# Mutating a minibinder against a DUF4124 domain-containing protein

The target is a DUF4124 domain-containing protein from Pseudomonadota.

Target sequence: MALLLASPPVHAEIHKCRQGERVVYQEFPCPTGSQSLAPPKAQPAPSAYEVEQARARAKNDIAAAEVLRKHVERTTKTQEKQRTAARKQETDCMHLLGKIEKTEAKASLGKNQKSTLKSDQRKYRKECGPI

Starting binder sequence: DKINYLIRPSKNVSEKEFDKLSKRAIQNLSQFPLEVFKKEIVEFTLKSGAIVHATYKDGYIEMLIKKQ

Computed backbone of the complex, before any changes:
Amino acid sequence: MALLLASPPVHAEIHKCRQGERVVYQEFPCPTGSQSLAPPKAQPAPSAYEVEQARARAKNDIAAAEVLRKHVERTTKTQEKQRTAARKQETDCMHLLGKIEKTEAKASLGKNQKSTLKSDQRKYRKECGPI
Amino acid sequence: DKINYLIRPSKNVSEKEFDKLSKRAIQNLSQFPLEVFKKEIVEFTLKSGAIVHATYKDGYIEMLIKKQ
Repeated sequence: MALLLASPPVHAEIHKCRQGERVVYQEFPCPTGSQSLAPPKAQPAPSAYEVEQARARAKNDIAAAEVLRKHVERTTKTQEKQRTAARKQETDCMHLLGKIEKTEAKASLGKNQKSTLKSDQRKYRKECGPI
Repeated sequence: DKINYLIRPSKNVSEKEFDKLSKRAIQNLSQFPLEVFKKEIVEFTLKSGAIVHATYKDGYIEMLIKKQ
């Protein structure tokens, strides 16, 4: 008979190590200064199909989380844009009101000033009034 | 019944690394009786040095894979 050596196992060996009150598991022997404990009795290895199913599930979960992250990011950007637009509208409304008040305070108005005032007052009522 | 896994990488684990590490994590941690995950958070260090934190939650063995 030519060769009697079995291939090395595909699975890593489980080592249970105690470091003080802490118990950790690892694929390599326990380090010096920690106590090697008996690990739980190993159960049969999963089939390649079961491993692949679990990996595919994990990848799908990551993809779903990424979709959610991008959705949250887009929603945040939209809310930021809406907040910026609202702040701009508030500033524009304050400016328009100031312009109206300045014009109304004048002792007399020309034809163009009266027309502009009416237009500005209509715009203010329409765009800056209560919702 | 079948044991389902919910596996997540930490932020410093690339997609390529995660594919390899998740396979190794399942291969190792599927050898544990389910009761172990119900009683504690299992910390398992892979040969690569990556650390897996595993626990039972709502019918799943939930794993977080992180690099040291």

All structures and outcomes here are a computational model's predictions, plausible but untested by experiment.

## Mutant 1: Pro33→Tyr/Leu46→Met

Pro33→Tyr/Leu46→Met makes a poorer predicted binder than the starting design, which remains the running best. The binder's loop residue Pro33 originally rests against target Pro40, while Leu46, in strand 2, only grazes target Glu27 and Phe28. The mutant cannot be placed reliably on the target, so there are no new contacts to compare, and neither mutation can be singled out.

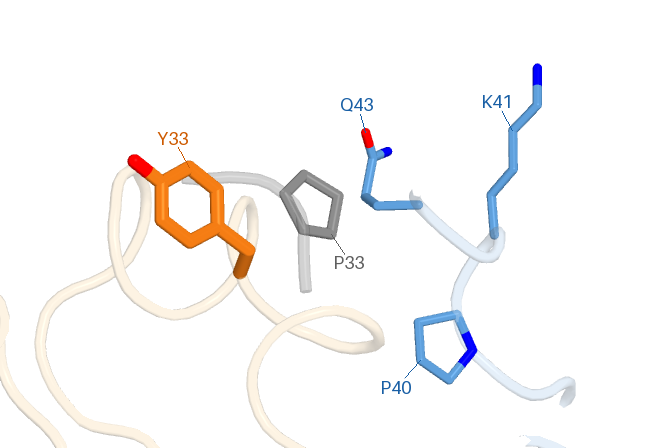
Pro33→Tyr near target Pro40, Lys41 and Gln43, with the old side chain gray, the new one orange and target residues blue. In every panel, a dashed line is a polar contact in that particular model; the text follows the consensus of the predictions, so the two can differ.

## Mutant 2: Asp19→Trp

Asp19→Trp leaves computed binding about level and is not kept. In binder helix 1, Asp19 forms salt bridges with target Arg55 and Lys59. Tryptophan instead lies against both and has a backbone hydrogen bond with Arg55, while binder Lys23 loses touch with target Val51. The new contacts may roughly repay the lost charge pairing.

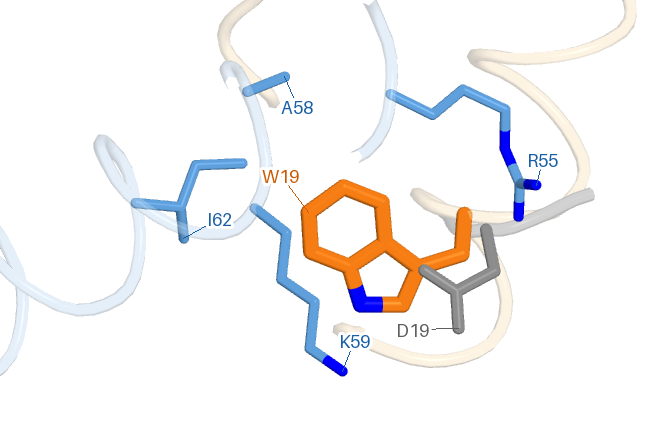
Asp19→Trp with target Arg55, Ala58, Lys59 and Ile62.

## Mutant 3: Phe32→Tyr

Phe32→Tyr brings a large predicted loss and is dropped. From a binder loop, Phe32 nestles among target Ile14, Tyr25 and Pro40; with tyrosine, the model finds no dependable binding arrangement. The only addition is a hydroxyl, which suggests that this hydrophobic patch lacks either the room or a polar partner for it.

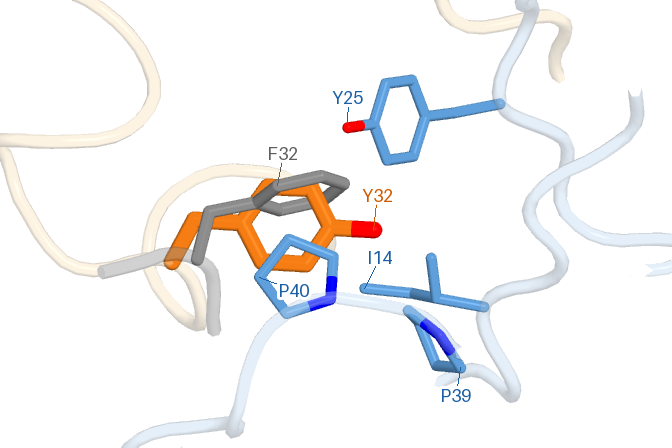
Phe32→Tyr among target Ile14, Tyr25, Pro39 and Pro40.

## Mutant 4: Asn28→Phe

With Asn28→Phe, computed binding goes up, and the mutant becomes the running best. This helix 1 position gives up a hydrogen bond to target Glu27 but stays against that residue, where the ring plausibly buries more surface.

Elsewhere, binder Leu6 and Arg8 replace Phe18 in touching target Ile62. Binder Asp19 loses its salt bridge to target Lys59, and binder Lys2 approaches the similarly charged target Arg57. The gain may therefore not be purely local.

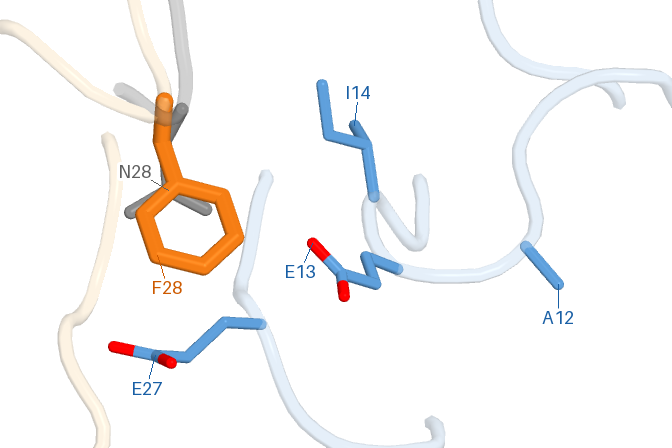
Asn28→Phe beside target Ala12, Glu13, Ile14 and Glu27.

## Mutant 5: Arg24→Tyr/Gln31→Thr

Arg24→Tyr/Gln31→Thr, both in helix 1, is inferior to the running best by the score and is set aside. Arg24's salt bridge to target Glu27 disappears, and tyrosine finds no lasting partner. Thr31 retains Gln31's backbone hydrogen bond to target Gln43 and its contact with Ala45, but no longer reaches Ile14.

Binder Arg8 and Tyr60 also leave the target helix, although binder Asp19 regains target Lys59 and binder Glu40 hydrogen-bonds to target Tyr25. Either mutation could account for the loss.

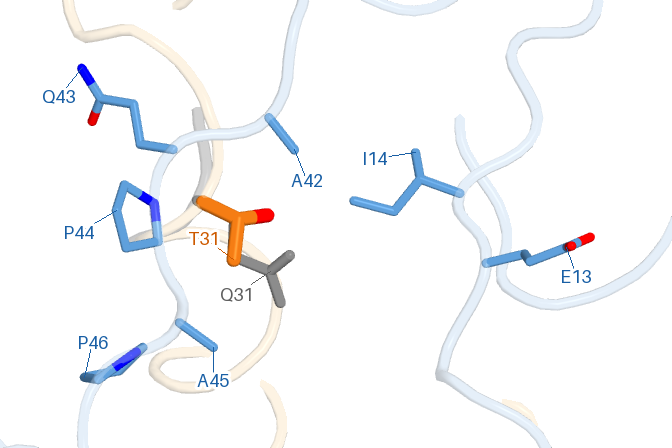
Gln31→Thr with nearby target residues, including Ile14, Gln43 and Ala45.

## Mutant 6: Lys47→Asn

Lys47→Asn is expected to make little difference, so the running best stands. At this binder loop position, both residues lie against target Glu27 and share a backbone hydrogen bond with it. Asparagine adds further hydrogen bonding to Glu27, perhaps only enough to offset removing a positive charge near an acid.

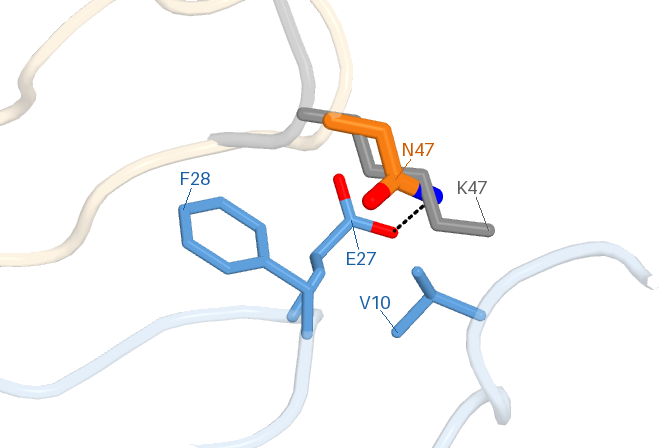
Lys47→Asn near target Val10, Glu27 and Phe28.

## Mutant 7: Ile3→Arg

Ile3→Arg gives a predicted gain and joins Phe28 in the running best. In the binder's N-terminal loop, Ile3 hardly meets target Arg57, whereas Arg3 makes a backbone hydrogen bond with it. Since both arginines are positive, attraction between their charges is not the reason. A polar residue may simply let this end of the chain settle more favorably.

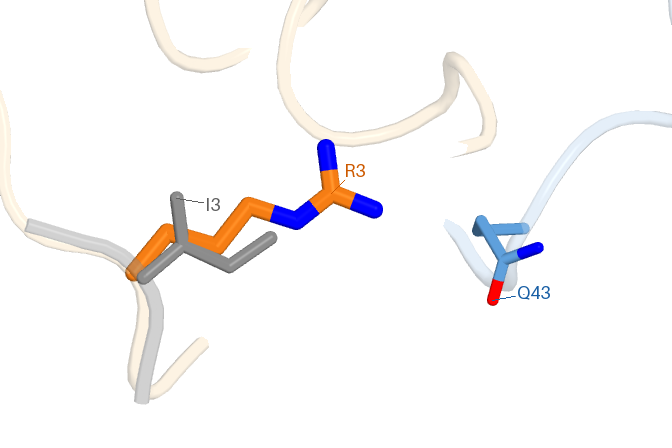
Ile3→Arg, shown with target Gln43.

## Mutant 8: Ser30→Leu/Lys47→Arg

Computed binding goes down sharply with Ser30→Leu/Lys47→Arg, and the pair is discarded. Locally, little looks amiss: Leu30 in helix 1 turns a glancing contact with target Pro46 into packing, and Arg47 preserves lysine's contacts with target Glu27.

Binder strand 1 shifts, however. Leu6 leaves target Asp61 and Ile62 for Lys59, Arg8 loses target Ile62, and Tyr5 gains target Ala58 and a backbone hydrogen bond with Lys59. That rearrangement may be costly, but it cannot be traced to one mutation.

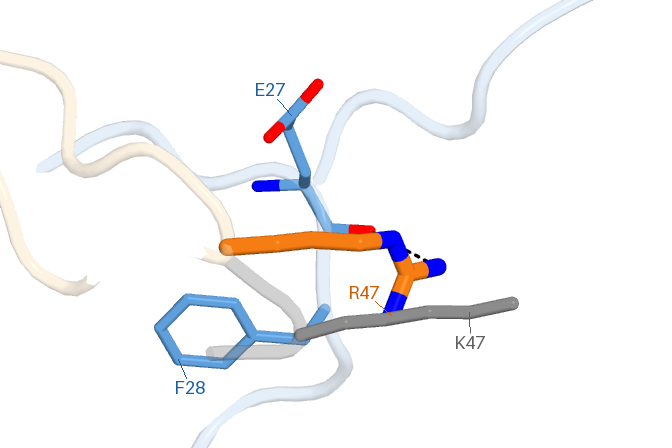
Lys47→Arg beside target Glu27 and Phe28.

## Mutant 9: Ile26→Val

Ile26→Val is expected to hurt badly and is not carried forward. Ile26, in binder helix 1, fits against Val51, Ala54 and Arg55 of the target helix. The valine mutant yields no trustworthy placement. Valine is just one carbon smaller, so the meeting of these helices probably depends on filling this space closely.

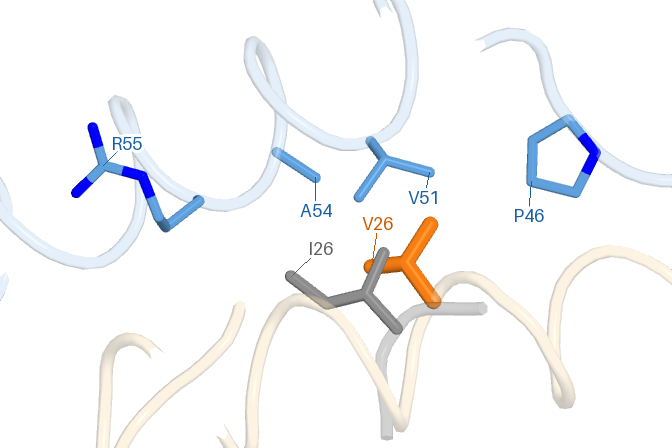
Ile26→Val with target Pro46, Val51, Ala54 and Arg55.

## Mutant 10: Leu6→Val/Phe32→Leu

Leu6→Val/Phe32→Leu is a poorer predicted binder, leaving the running best unchanged. In strand 1, Leu6 leans on target Asp61 and Ile62, but the shorter valine holds neither, and binder Tyr60 also loses target Asp61. Leu32 still touches target Ile14, Tyr25 and Pro40. The visible losses point toward position 6, though removing the ring at 32 could contribute.

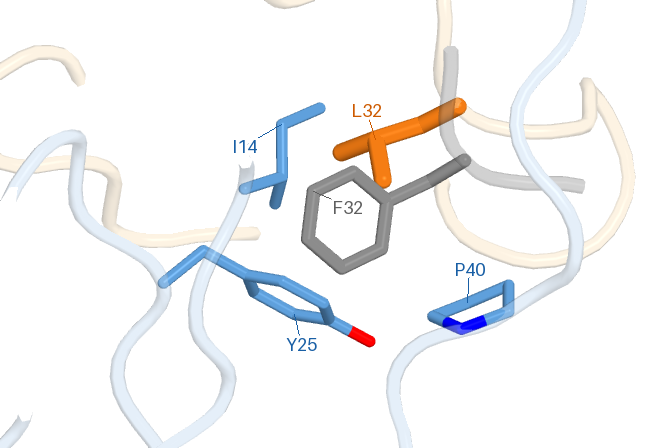
Phe32→Leu among target Ile14, Tyr25 and Pro40.

## Mutant 11: Arg24→Ile/Lys47→Thr

By the score, Arg24→Ile/Lys47→Thr is far inferior, and it is dropped. Ile24 makes no persistent contact in place of the salt bridge to target Glu27. Thr47 keeps the backbone hydrogen bond to that glutamate and trades packing for further hydrogen bonding. Both mutants lacking Arg24 fare worse, which suggests that its charge matters, although each carries a second mutation.

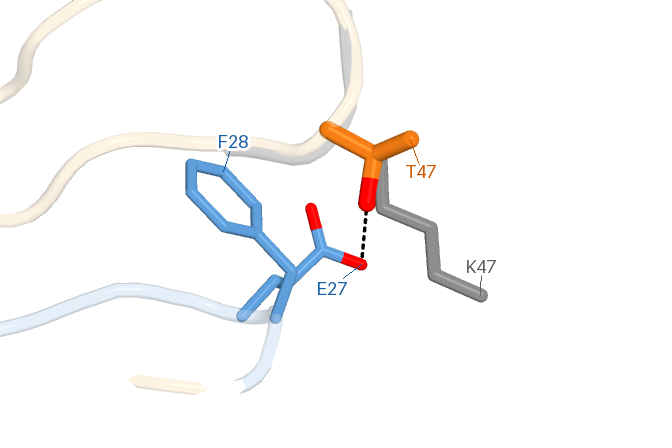
Lys47→Thr next to target Glu27 and Phe28.

## Mutant 12: Val36→Tyr

Val36→Tyr produces a large predicted loss and is rejected. Val36, in binder helix 2, touches target Pro40; tyrosine keeps this contact and adds packing and a hydrogen bond with target Tyr25. Binder Phe28 gains contacts too.

However, binder Gln31, Pro33 and Phe44 lose target Ala45, Pro40 and Ile14, respectively. The bulky ring seems to win its own contacts by unsettling those of its neighbors.

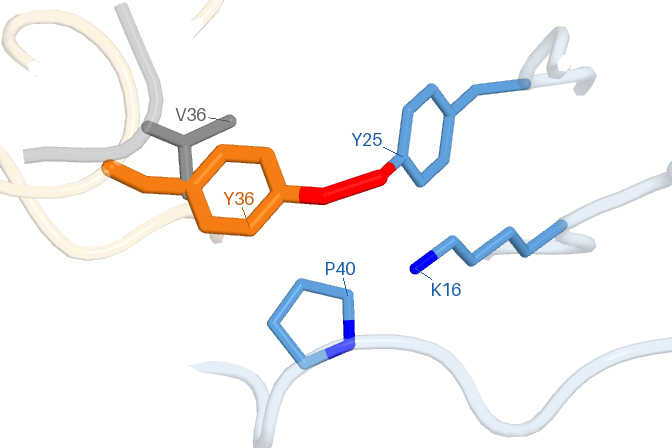
Val36→Tyr with target Lys16, Tyr25 and Pro40.

## Mutant 13: Ile26→Phe

Ile26→Phe makes a much poorer predicted binder, so isoleucine stays. The ring keeps target Val51 and Ala54 but exchanges Arg55 for Pro46. Binder Arg3, Tyr5 and Leu6 lose their respective contacts with target Arg57, Ala54 and Ile62, while binder Pro9, Phe18 and Asp19 pick up others. Extra bulk may shift the binder along the target helix. Together with the valine result, this suggests a narrow tolerance for size.

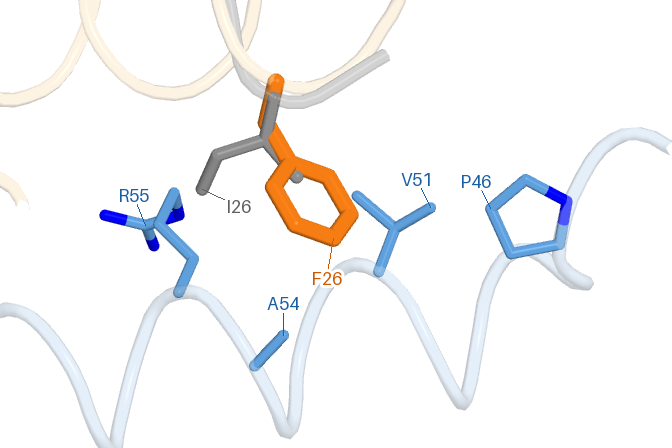
Ile26→Phe near target Pro46, Val51, Ala54 and Arg55.

## Mutant 14: Lys23→Tyr/Gln27→Lys

Lys23→Tyr/Gln27→Lys, in helix 1, roughly ties the running best by the score and is not adopted. Lys23 touches target Val51 and forms a salt bridge with Glu52, but also lies against the positive Arg55. Tyr23 sheds both attraction and repulsion, which may cancel, and rests on target Ala48, Val51 and Glu52.

Lys27, like glutamine, only skims target Ala12, Pro46 and Val51. Added packing by binder Ser30 and Gln31 brings no clear net benefit.

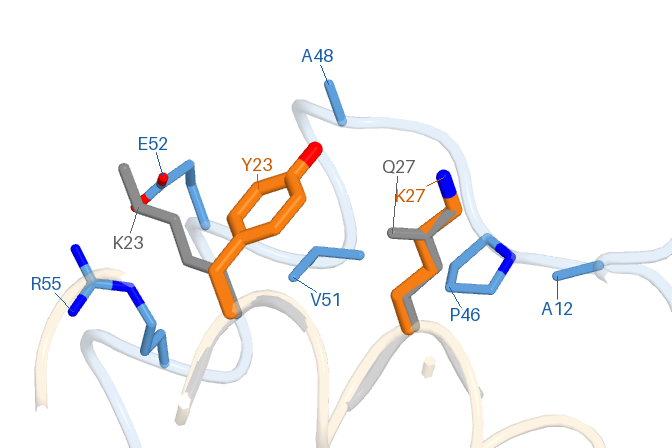
Lys23→Tyr/Gln27→Lys with target Ala12, Pro46, Ala48, Val51, Glu52 and Arg55.

## Mutant 15: Lys47→Met

Computed binding hardly moves with Lys47→Met, and lysine is retained. Methionine preserves the backbone hydrogen bond and packing with target Glu27 and also reaches target Phe28, while binder Ser30 meets target Pro46. As with asparagine, the charge appears dispensable here.

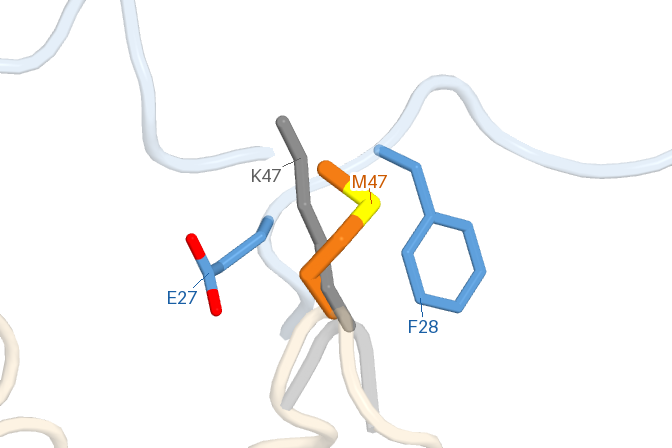
Lys47→Met alongside target Glu27 and Phe28.

## Mutant 16: Lys2→Gln

Lys2→Gln is predicted to be about neutral and is not kept. In the binder's N-terminal loop, Lys2 just brushes target Arg57, and glutamine settles more closely against it. Removing a positive charge near arginine might seem useful, but this peripheral contact probably contributes little.

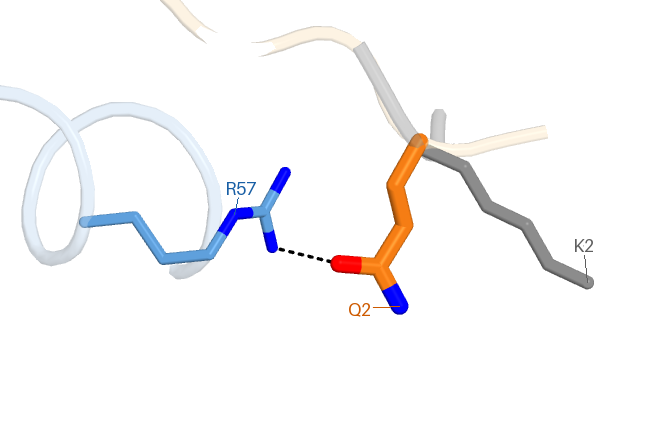
Lys2→Gln beside target Arg57.

## Mutant 17: Gln27→Phe/Glu43→Pro

Gln27→Phe/Glu43→Pro is superior by the score and becomes the running best. Phe27 packs against target Ala12, Pro46 and Val51, a nonpolar patch that glutamine scarcely reaches. In strand 2, Pro43 gives up a salt bridge to target Arg22 but keeps the contact with Val24 and the backbone hydrogen bond with Tyr25. Proline has no amide hydrogen, but its carbonyl can still accept such a bond.

Binder Phe28 takes over target Ile14 and Gln26 from binder Phe44, which also leaves target Glu27, and binder Ser30 gains target Pro46. Covering the nonpolar patch is a plausible source of the gain, but neither mutation is tested alone.

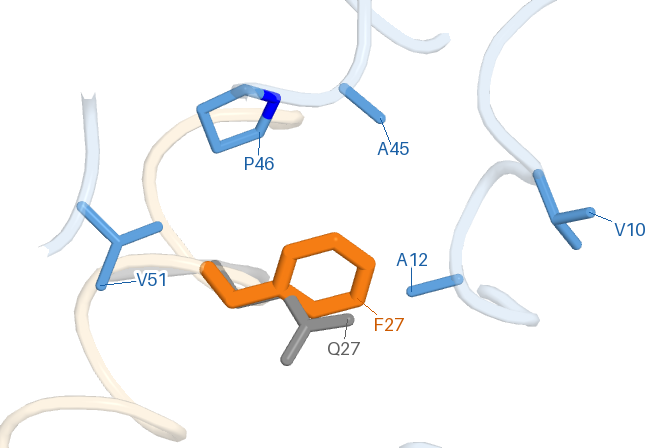
Gln27→Phe among target Val10, Ala12, Ala45, Pro46 and Val51.

## Mutant 18: Arg3→Asn

Arg3→Asn is expected neither to help nor to hurt appreciably, so Arg3 remains. Asparagine makes the same backbone hydrogen bond with target Arg57, and binder Lys2 is no longer close to that positive charge. This fits the idea that the backbone contact matters more at position 3 than arginine's charge.

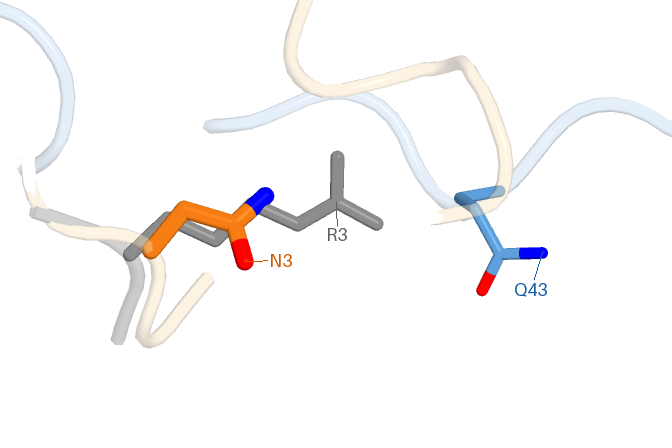
Arg3→Asn, shown with target Gln43.

## The final design

The overall best is mutant 17, which carries Ile3→Arg/Gln27→Phe/Asn28→Phe/Glu43→Pro and is a far better predicted binder than the start.

Final binder sequence: DKRNYLIRPSKNVSEKEFDKLSKRAIFFLSQFPLEVFKKEIVPFTLKSGAIVHATYKDGYIEMLIKKQ

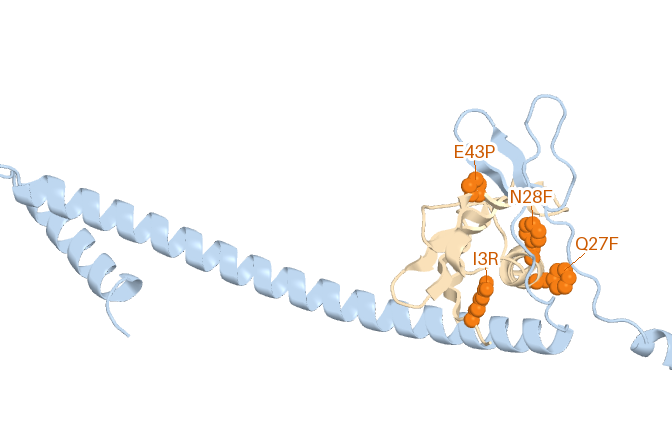
The whole final complex, with the target pale blue, the binder pale orange and side chains that differ from the start as orange spheres.

## What this target wants from a binder

The predictions favor a closely fitted hydrophobic center. Binder Ile26 suits target Val51, Ala54 and Arg55, while binder Phe32 and a compact Val36 cover target Tyr25 and Pro40. Phenylalanine is favored at binder position 28, by target Ile14 and Glu27. It is also favored at 27, by target Ala12, Pro46 and Val51, at least together with binder Pro43.

Around this center, binder positions 43 and 45 pair through their backbones with target Tyr25 and Glu27, and binder Gln31 does so with target Gln43. Paired mutations tentatively support keeping Arg24 opposite target Glu27 and Leu6 against target Asp61 and Ile62. Binder position 3 does well with a polar residue, arginine or asparagine, that permits the backbone bond with target Arg57. Position 47 accepts lysine, asparagine or methionine.

The predictions argue against shrinking or enlarging binder Ile26, adding a hydroxyl to Phe32, or placing a bulky tyrosine at 36. They also disfavor the pairs Pro33→Tyr/Leu46→Met and Ser30→Leu/Lys47→Arg. Added bulk appears most useful where target surface is still loosely covered, and risky where the fit is already close.